An antibody Fv against a bacterial HIRAN domain

The target is a HIRAN domain-containing protein from bacteria, possibly just one domain of it. The binding site centres on a short helix and the loops nearby.

Target sequence: MPSRKKVILQESPLAGFQYHRGPAIWPFLQLGETLHLKREPSNPHDRYAIAVWFKNEHLGYIPKRENRTLARLLDQGERLEATIIRLLDDDNPWRRIRFQVTWIGERTSEWVS

Starting antibody Fv: VH: QVQLQHSGGGLEQPGGSLRISCAASGFTVSSYAMSWVRQAPGKGLQWVSTIIGDDGNTHYADSVRGRFTVSRDTSKNMVYLQMNSLRVEDTALYYCVKWGRSSDFWGQGTLVTVSS VL: DIQMTQSPATLSVSPGETVTLSCRASQSISQGLAWYRHKAGQAPMILVSGASSLASGAPARFSGSGYGTEFTLTITSLQSEDFAVYYCLQLYNMRVTFGQGTKVEVK

The predicted pose of the binder on its target:
């Protein structure tokens, strides 16, 4: 089967953990799990907003200071995948979840490793 | 300070009904995953049910599905377990648990006894 | 349903010894495992979350390891409060499931 190119774009903390479903889902999150990035171009507080979801649960957002490039890629139809790389029990919600955002490129020829 | 206060335990006959309650302070029950866990005399800990967040997402052990209902009252910050069609094997100390990884919190438990 | 199986059922040891407790899941739970210590008359105390992360209130003599289906808890230099029942618990899904427990008792 052909494989897809993967390029790591950034590592991000989760913004807004305590204001969404973060606390409720926290016990069940695992390292290496995929988070889903959903564009919210109509968000009244940030037109570059990208919501971060675990399955059907809204966890929070990509931080506003680092979302613009990712938002443009998503608006262009590019595939982005987020993967949990750190879970830390910390009183500061910003330190609890860290995830890696990866661009999933076009399929490569059959010789790809 | 997080606290979980139990109430509503007691003695019932097989086939009867009972509701047990867990009053929370120091956090909002609808923002967390909350479970009922029980321990029968001489036995280990057994998960009974979980309620998650605002939408009433609920889960049950096979042994209680269809007989027990977990619910919450957000205005009173309470979690409930309605136990119908009680059986002798439901006799246990019932704990209310707030999950948070290393910040899990357990109530003191309430005793439910089912006997003829 | 995910079943959690602990071994041994009972372990007789002397204070100061190092012991290892085992927990097996019937299917992969990744790192979604916690370890609890339960002394009679007290609330269960979390020791390890996420298979290997020591809980902030847990003594440093506890350590966990494992991934997938096989997990261990190691207790170095057992103390008097460590003679208790230990439970593993899966938090991989919302159907939280306990093992049957391992009783650690004084020889």
């Amino acid at each position: 089967m052909p494989s897809r190119k993967k390029v790591i774009l950034q590592e991000s903390p989760l913004a807004g953990f305590q204001y969404h479903r973060g606390p409720a889902i926290w016990p069940f999150l695992q390292l290496g799990e995929t988070l889903h990035l959903k564009r919210e171009p109509s968000n009244p507080h940030d037109r570059y907003a990208i919501a971060v979801w675990f399955k059907n649960e809204h966890l929070g957002y990509i931080p506003k200071r680092e979302n613009r490039t990712l938002a443009r890629l998503l608006d262009q139809g590019e595939r982005l995948e987020a993967t949990i790389i750190r879970l830390l029990d910390d009183d500061n919600p910003w330190r609890r979840i860290r995830f890696q955002v990866t661009w999933i490129g076009e399929r490569t020829s059959e010789w790809v490793s | 300070q997080v606290q979980l206060q139990h109430s509503g335990g007691g003695l019932e006959q097989p086939g009867g009904s009972l509701r047990i309650s867990c009053a929370a302070s120091g956090f909002t029950v609808s923002s967390y995953a909350m479970s009922w866990v029980r321990q029968a005399p001489g036995k280990g800990l057994q998960w009974v049910s979980t309620i998650i967040g605002d939408d009433g997402n609920t889960h049950y052990a096979d042994s209680v599905r269809g007989r027990f209902t977990v619910s919450r009252d957000t205005s009173k910050n309470m979690v409930y377990l309605q136990m119908n069609s009680l059986r002798v094997e439901d006799t246990a100390l019932y704990y209310c648990v707030k999950w948070g990884r290393s910040s899990d919190f357990w109530g003191q438990g309430t005793l439910v006894t089912v006997s003829s | 349903d995910i079943q959690m199986t602990q071994s041994p059922a009972t372990l007789s040891v002397s204070p100061g010894e190092t012991v290892t407790l085992s927990c097996r899941a019937s299917q992969s739970i990744s790192q979604g495992l916690a370890w609890y210590r339960h002394k009679a008359g007290q609330a269960p105390m979390i020791l390890v979350s996420g298979a290997s992360s020591l809980a902030s209130g847990a003594p440093a003599r506890f350590s966990g390891s494992g991934y997938g289906t096989e997990f261990t808890l190691t207790i170095t230099s057992l103390q008097s409060e460590d003679f208790a029942v230990y439970y593993c618990l899966q938090l991989y899904n919302m159907r939280v499931t306990f093992g049957q427990g391992t009783k650690v008792e004084v020889k």

Residues are numbered sequentially along each chain. Nothing here is measured in a lab: the structures are predictions, and every outcome is a computed ranking of the modelled interface.

At the start, heavy-chain A33 and I52 and light-chain L91 and M94 gather around target F28. Heavy-chain Y32 rests on target P23 and heavy-chain W99 on target P27, while heavy-chain R101 hydrogen-bonds to the backbone of target W26 and L29. Each round is compared with the parent sequence, the best design so far.

Round 1 makes heavy-chain Y32K/A33V and ranks far worse, so the parent sequence stays. The variant has no reliable pose from which to read new contacts. Lysine may be a poor replacement for a ring lying against target P23, or valine may crowd target F28, but the pair cannot be separated.

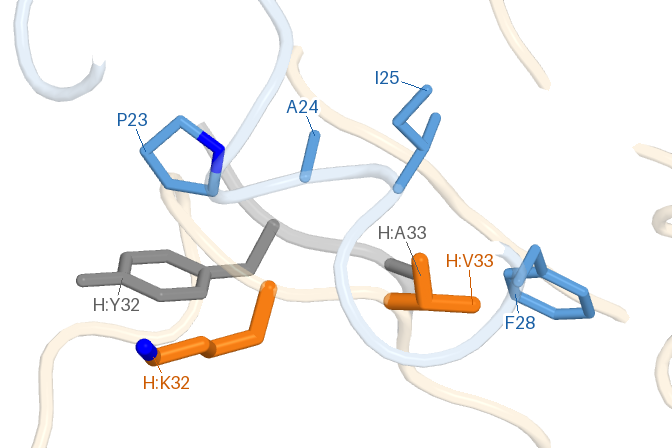
Heavy-chain Y32K/A33V near target P23, A24, I25 and F28, with old side chains gray, new ones orange and target residues blue. In every panel, a dashed line is a polar contact in that particular model; some don't hold up in repeat predictions, and the text doesn't count them.

Heavy-chain G100H, in round 2, ranks worse and is dropped. The glycine only grazes target W26, P27 and D89. Histidine settles against W26, but heavy-chain S102 loses its backbone hydrogen bond to D89, suggesting that the bulky ring shifts CDR-H3.

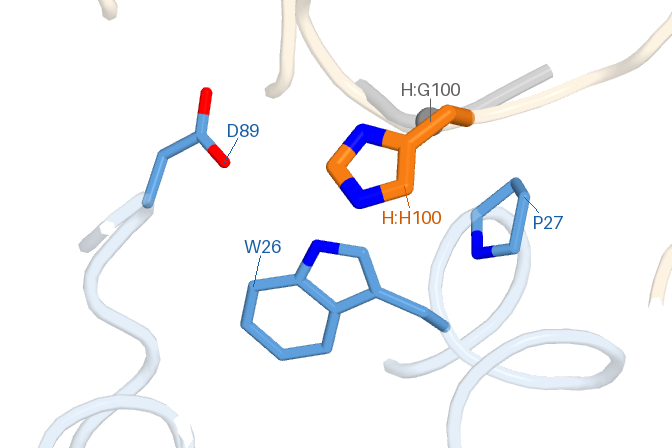
Heavy-chain G100H with target W26, P27 and D89.

Round 3 pairs heavy-chain S31T with light-chain M94F, and the result ranks better. Threonine keeps the backbone hydrogen bond to target A24 and, with its extra methyl group, also touches target P23. Phenylalanine retains methionine's contact with target F28 and reaches target I25, although heavy-chain I52 slips off F28. Both add nonpolar contact, so either could be responsible, and both enter the parent sequence.

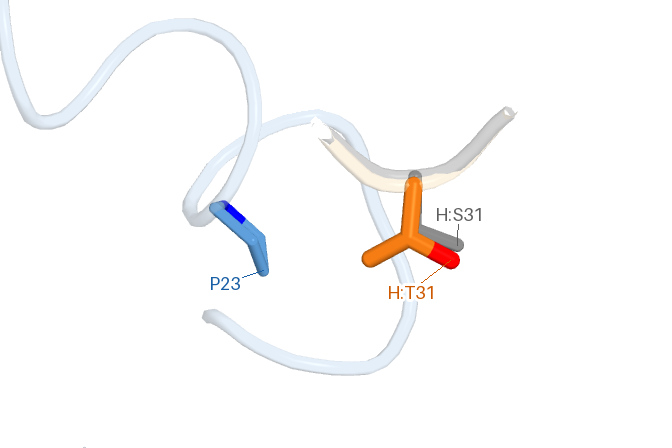
Heavy-chain S31T with target P23.

With light-chain S49G/Y92H, round 4 ranks far worse and is discarded. The serine lightly touches target D89, whereas glycine makes no lasting contact, and heavy-chain S102 stops resting against D89. Histidine gains a hydrogen bond to target Q30, which tyrosine only brushes. These small shifts do not explain so large a drop.

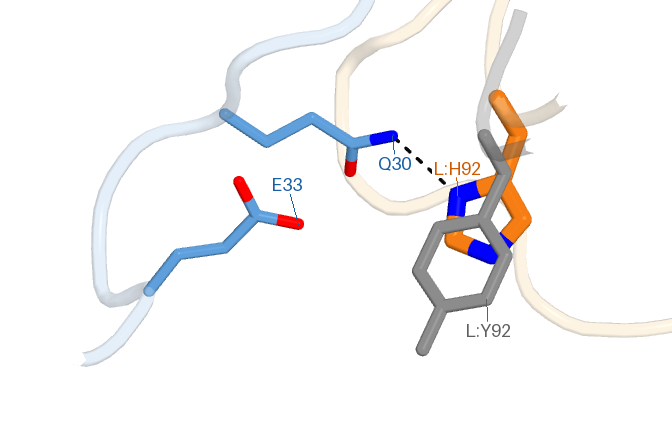
Light-chain Y92H with target Q30 and E33.

Round 5 tries heavy-chain G53S, which ranks better and is carried forward. Like glycine, serine hardly meets target R21, and the gains lie elsewhere. Heavy-chain S30 forms a backbone hydrogen bond to R21 and heavy-chain I52 returns to target F28, though heavy-chain R72 comes near the like charge of R21. Serine is less flexible than glycine and may steady CDR-H2.

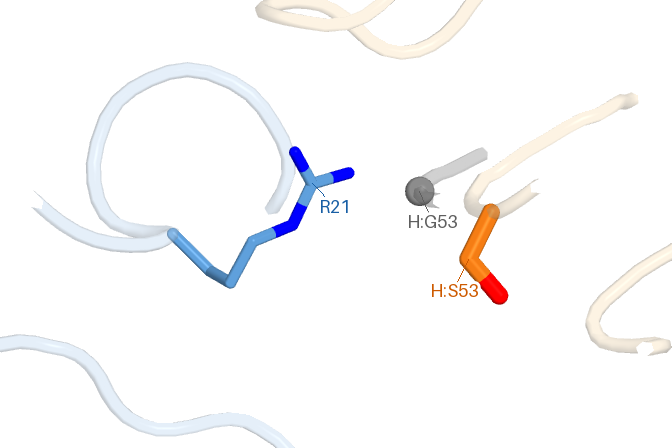
Heavy-chain G53S with target R21.

In round 6, heavy-chain T58I/G100D ranks better, giving a new parent sequence. Neither residue at heavy-chain position 58 holds a contact with the target. Aspartate, like glycine, skims target W26 and P27, and it also approaches target D89 and R96, while heavy-chain R101 now lies against D89. Attraction to R96 or a subtle loop adjustment might help, but neither substitution can take sole credit.

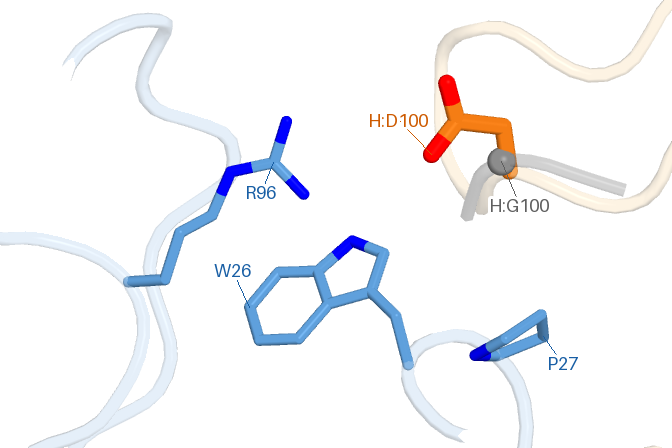
Heavy-chain G100D with target W26, P27 and R96.

Heavy-chain S102G with light-chain Y92K leaves the ranking about level in round 7, and neither is kept. Glycine gives up serine's hydrogen bond to target D89, and heavy-chain R101 also loses touch with D89. Lysine trades tyrosine's contact with target Q30 for a salt bridge to target E33. The changes may offset each other, or both may matter little.

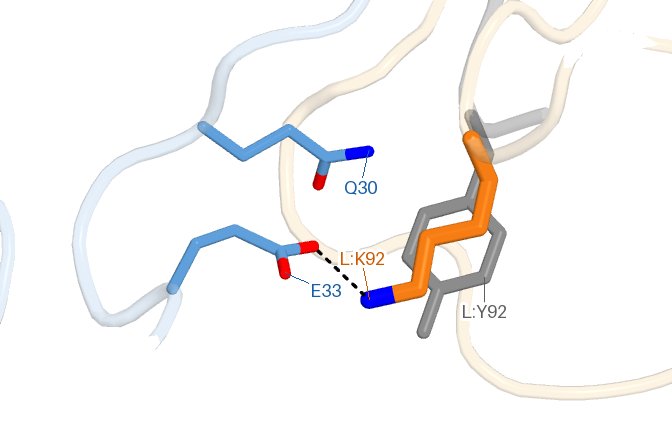
Light-chain Y92K with target Q30 and E33.

Round 8, heavy-chain S53D/D100G, ranks about the same, so the parent sequence stands. In that parent, S53 hydrogen-bonds to target E57. Aspartate instead forms a salt bridge with target R21 but sits close to the negative E57. Restoring glycine removes the slight contact with target R96, and heavy-chain R101 leaves target D89, with no evident net cost.

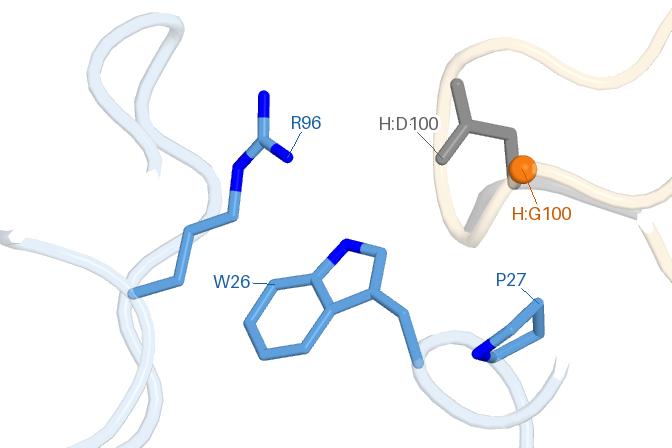
Heavy-chain D100G with target W26, P27 and R96.

Round 9 combines heavy-chain S102E and light-chain Y92A, with no real change in rank, and is set aside. Glutamate still touches target D89 but replaces a hydrogen bond with a like charge, and heavy-chain R101 loses packing against target P27 and D89. Alanine scarcely reaches target Q30. Possibly in compensation, light-chain I29 and Q31 gain hydrogen bonds to target Q30 and L31, and light-chain F94 meets target K55.

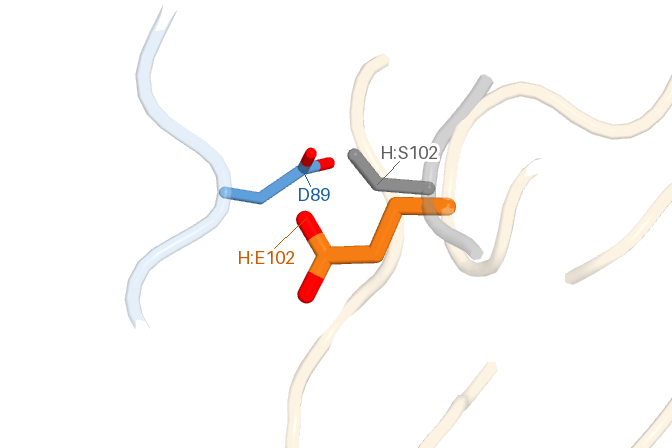
Heavy-chain S102E with target D89.

Heavy-chain Y32Q/S102N ranks worse in round 10 and is rejected. Glutamine only brushes target P23, where tyrosine sits firmly, and asparagine loses the hydrogen bond to target D89. Heavy-chain T31 also comes off P23, and heavy-chain R101 off target P27 and D89. Since other replacements of S102 are tolerated in pairs, the missing tyrosine is the likelier cause.

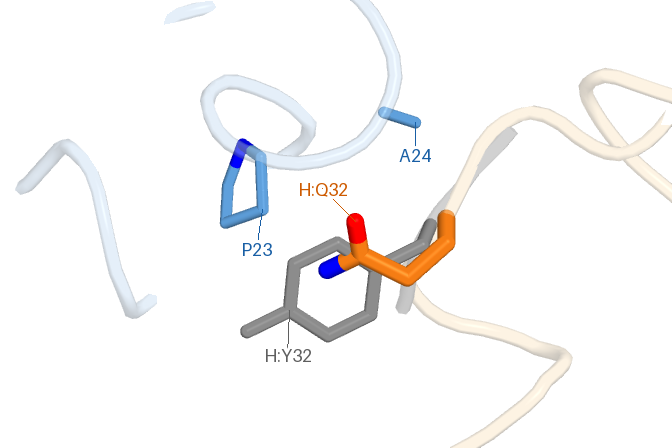
Heavy-chain Y32Q with target P23 and A24.

Round 11 tests light-chain Y92K alone. It ranks about the same and is not adopted. The salt bridge to target E33 again replaces contact with target Q30, apparently an even trade. This implies that heavy-chain S102G costs little in round 7.

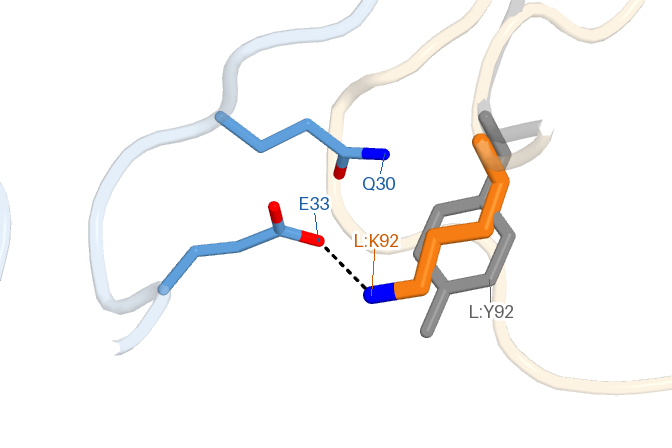
Light-chain Y92K beside target Q30 and E33.

In round 12, light-chain S49D/Y92N ranks on a par with the parent sequence, which remains. Aspartate brings a like charge near target D89, and asparagine makes only glancing contact with target Q30 and E33. Light-chain G32 loses its backbone hydrogen bond to Q30 and heavy-chain R101 leaves D89, while light-chain F94 gains contact with target F54 and K55, perhaps balancing the losses.

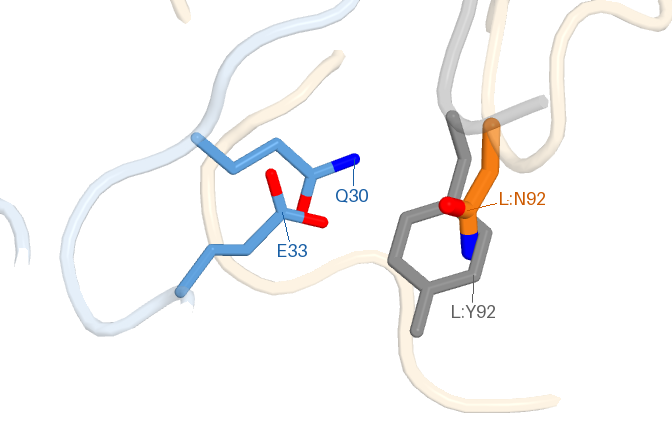
Light-chain Y92N with target Q30 and E33.

Heavy-chain T31R makes little difference to the ranking in round 13, and threonine stays. Arginine exchanges contact with target P23 for a hydrogen bond to the backbone of target Q18. The backbone bond to target A24 persists with serine, threonine and arginine, so it may be this position's main contribution.

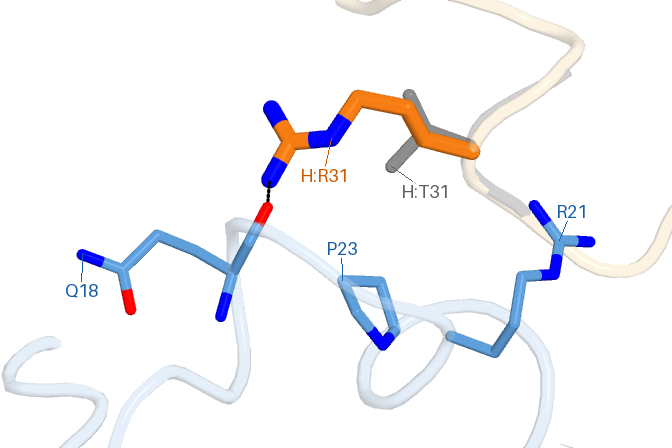
Heavy-chain T31R with target Q18, R21 and P23.

Round 14 introduces heavy-chain S30V/Y32L, which ranks worse and goes no further. Valine preserves the backbone hydrogen bond to target R21, and leucine still touches target P23. However, heavy-chain T31 loses P23 and heavy-chain R101 loses target P27, as in round 10. Tyrosine's flat ring may support these neighbours in a way leucine cannot, though valine could share the blame.

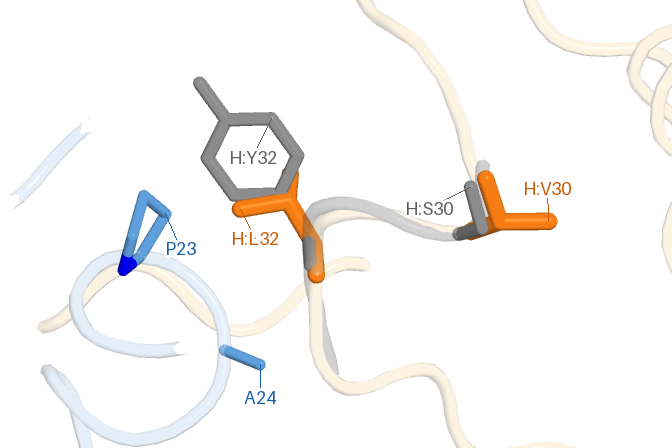
Heavy-chain S30V/Y32L with target P23 and A24.

On its own, heavy-chain S53D ranks about the same in round 15, leaving the parent sequence unchanged. Its salt bridge with target R21 plausibly offsets the lost hydrogen bond and new repulsion at target E57. Set beside round 8, this suggests that heavy-chain D100 adds little over glycine, at least in this background.

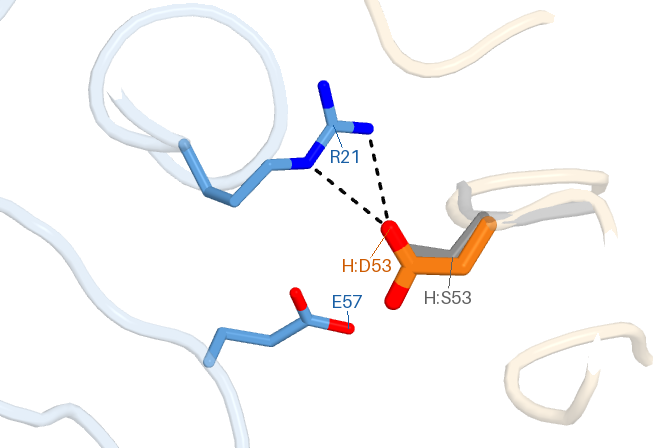
Heavy-chain S53D with target R21 and E57.

Round 16 makes light-chain Y92V, ranks level and is not retained. Valine has much less contact with target Q30 than tyrosine does. Meanwhile, light-chain Q31 hydrogen-bonds to the backbone of target L31, light-chain N93 bonds to target K55, and light-chain F94 reaches target F54. The neighbours seem able to adjust around a smaller residue.

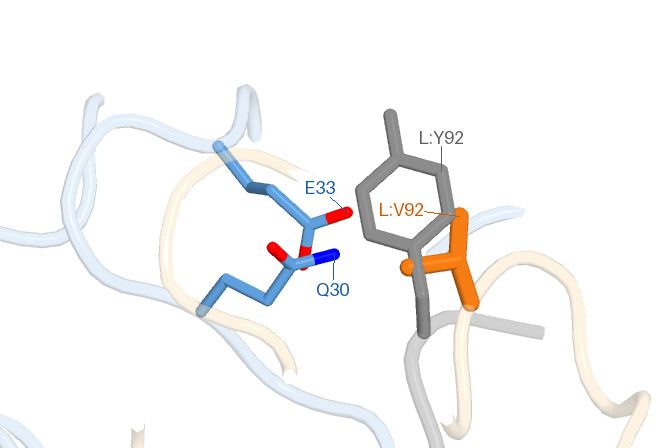
Light-chain Y92V with target Q30 and E33.

The best design is the one from round 6, carrying heavy-chain S31T/G53S/T58I/G100D and light-chain M94F. It ranks far better than the start, and its interface is predicted with confidence.

Final antibody Fv: VH: QVQLQHSGGGLEQPGGSLRISCAASGFTVSTYAMSWVRQAPGKGLQWVSTIISDDGNIHYADSVRGRFTVSRDTSKNMVYLQMNSLRVEDTALYYCVKWDRSSDFWGQGTLVTVSS VL: DIQMTQSPATLSVSPGETVTLSCRASQSISQGLAWYRHKAGQAPMILVSGASSLASGAPARFSGSGYGTEFTLTITSLQSEDFAVYYCLQLYNFRVTFGQGTKVEVK

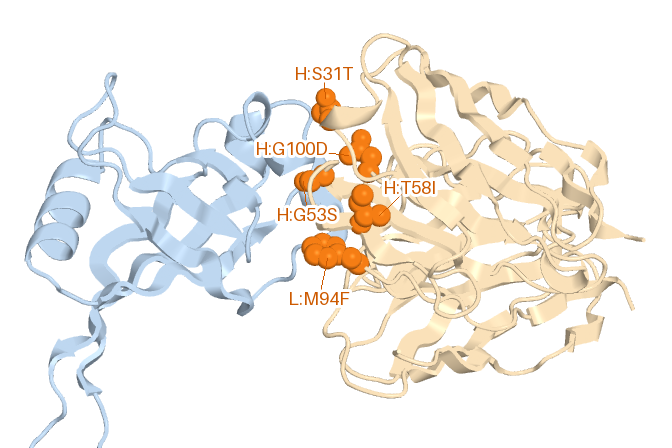
The whole final complex, with the target pale blue, the binder pale orange and side chains that differ from the start as orange spheres.

The predictions favor nonpolar and aromatic cover over the target helix from P23 to F28. Heavy-chain T31 and Y32 meet target P23, and heavy-chain W99 meets target P27. Heavy-chain A33 and I52 and light-chain L91 and F94 surround target F28, with F94 extending to target I25. Heavy-chain R101 supplies hydrogen bonds to the backbone of target W26 and L29, though its importance is untested.

Around this core, the predictions favor serine or aspartate at heavy-chain position 53, between target R21 and E57, and aspartate or glycine over bulky histidine at heavy-chain position 100. Heavy-chain position 102 tolerates serine, glycine or glutamate in the combinations tried. Light-chain position 92 accepts varied side chains, and the added salt bridges bring no predicted gain. Avoid light-chain S49G/Y92H as a pair, and be wary of replacing heavy-chain Y32: every variant without it ranks worse, although each also carries a second substitution.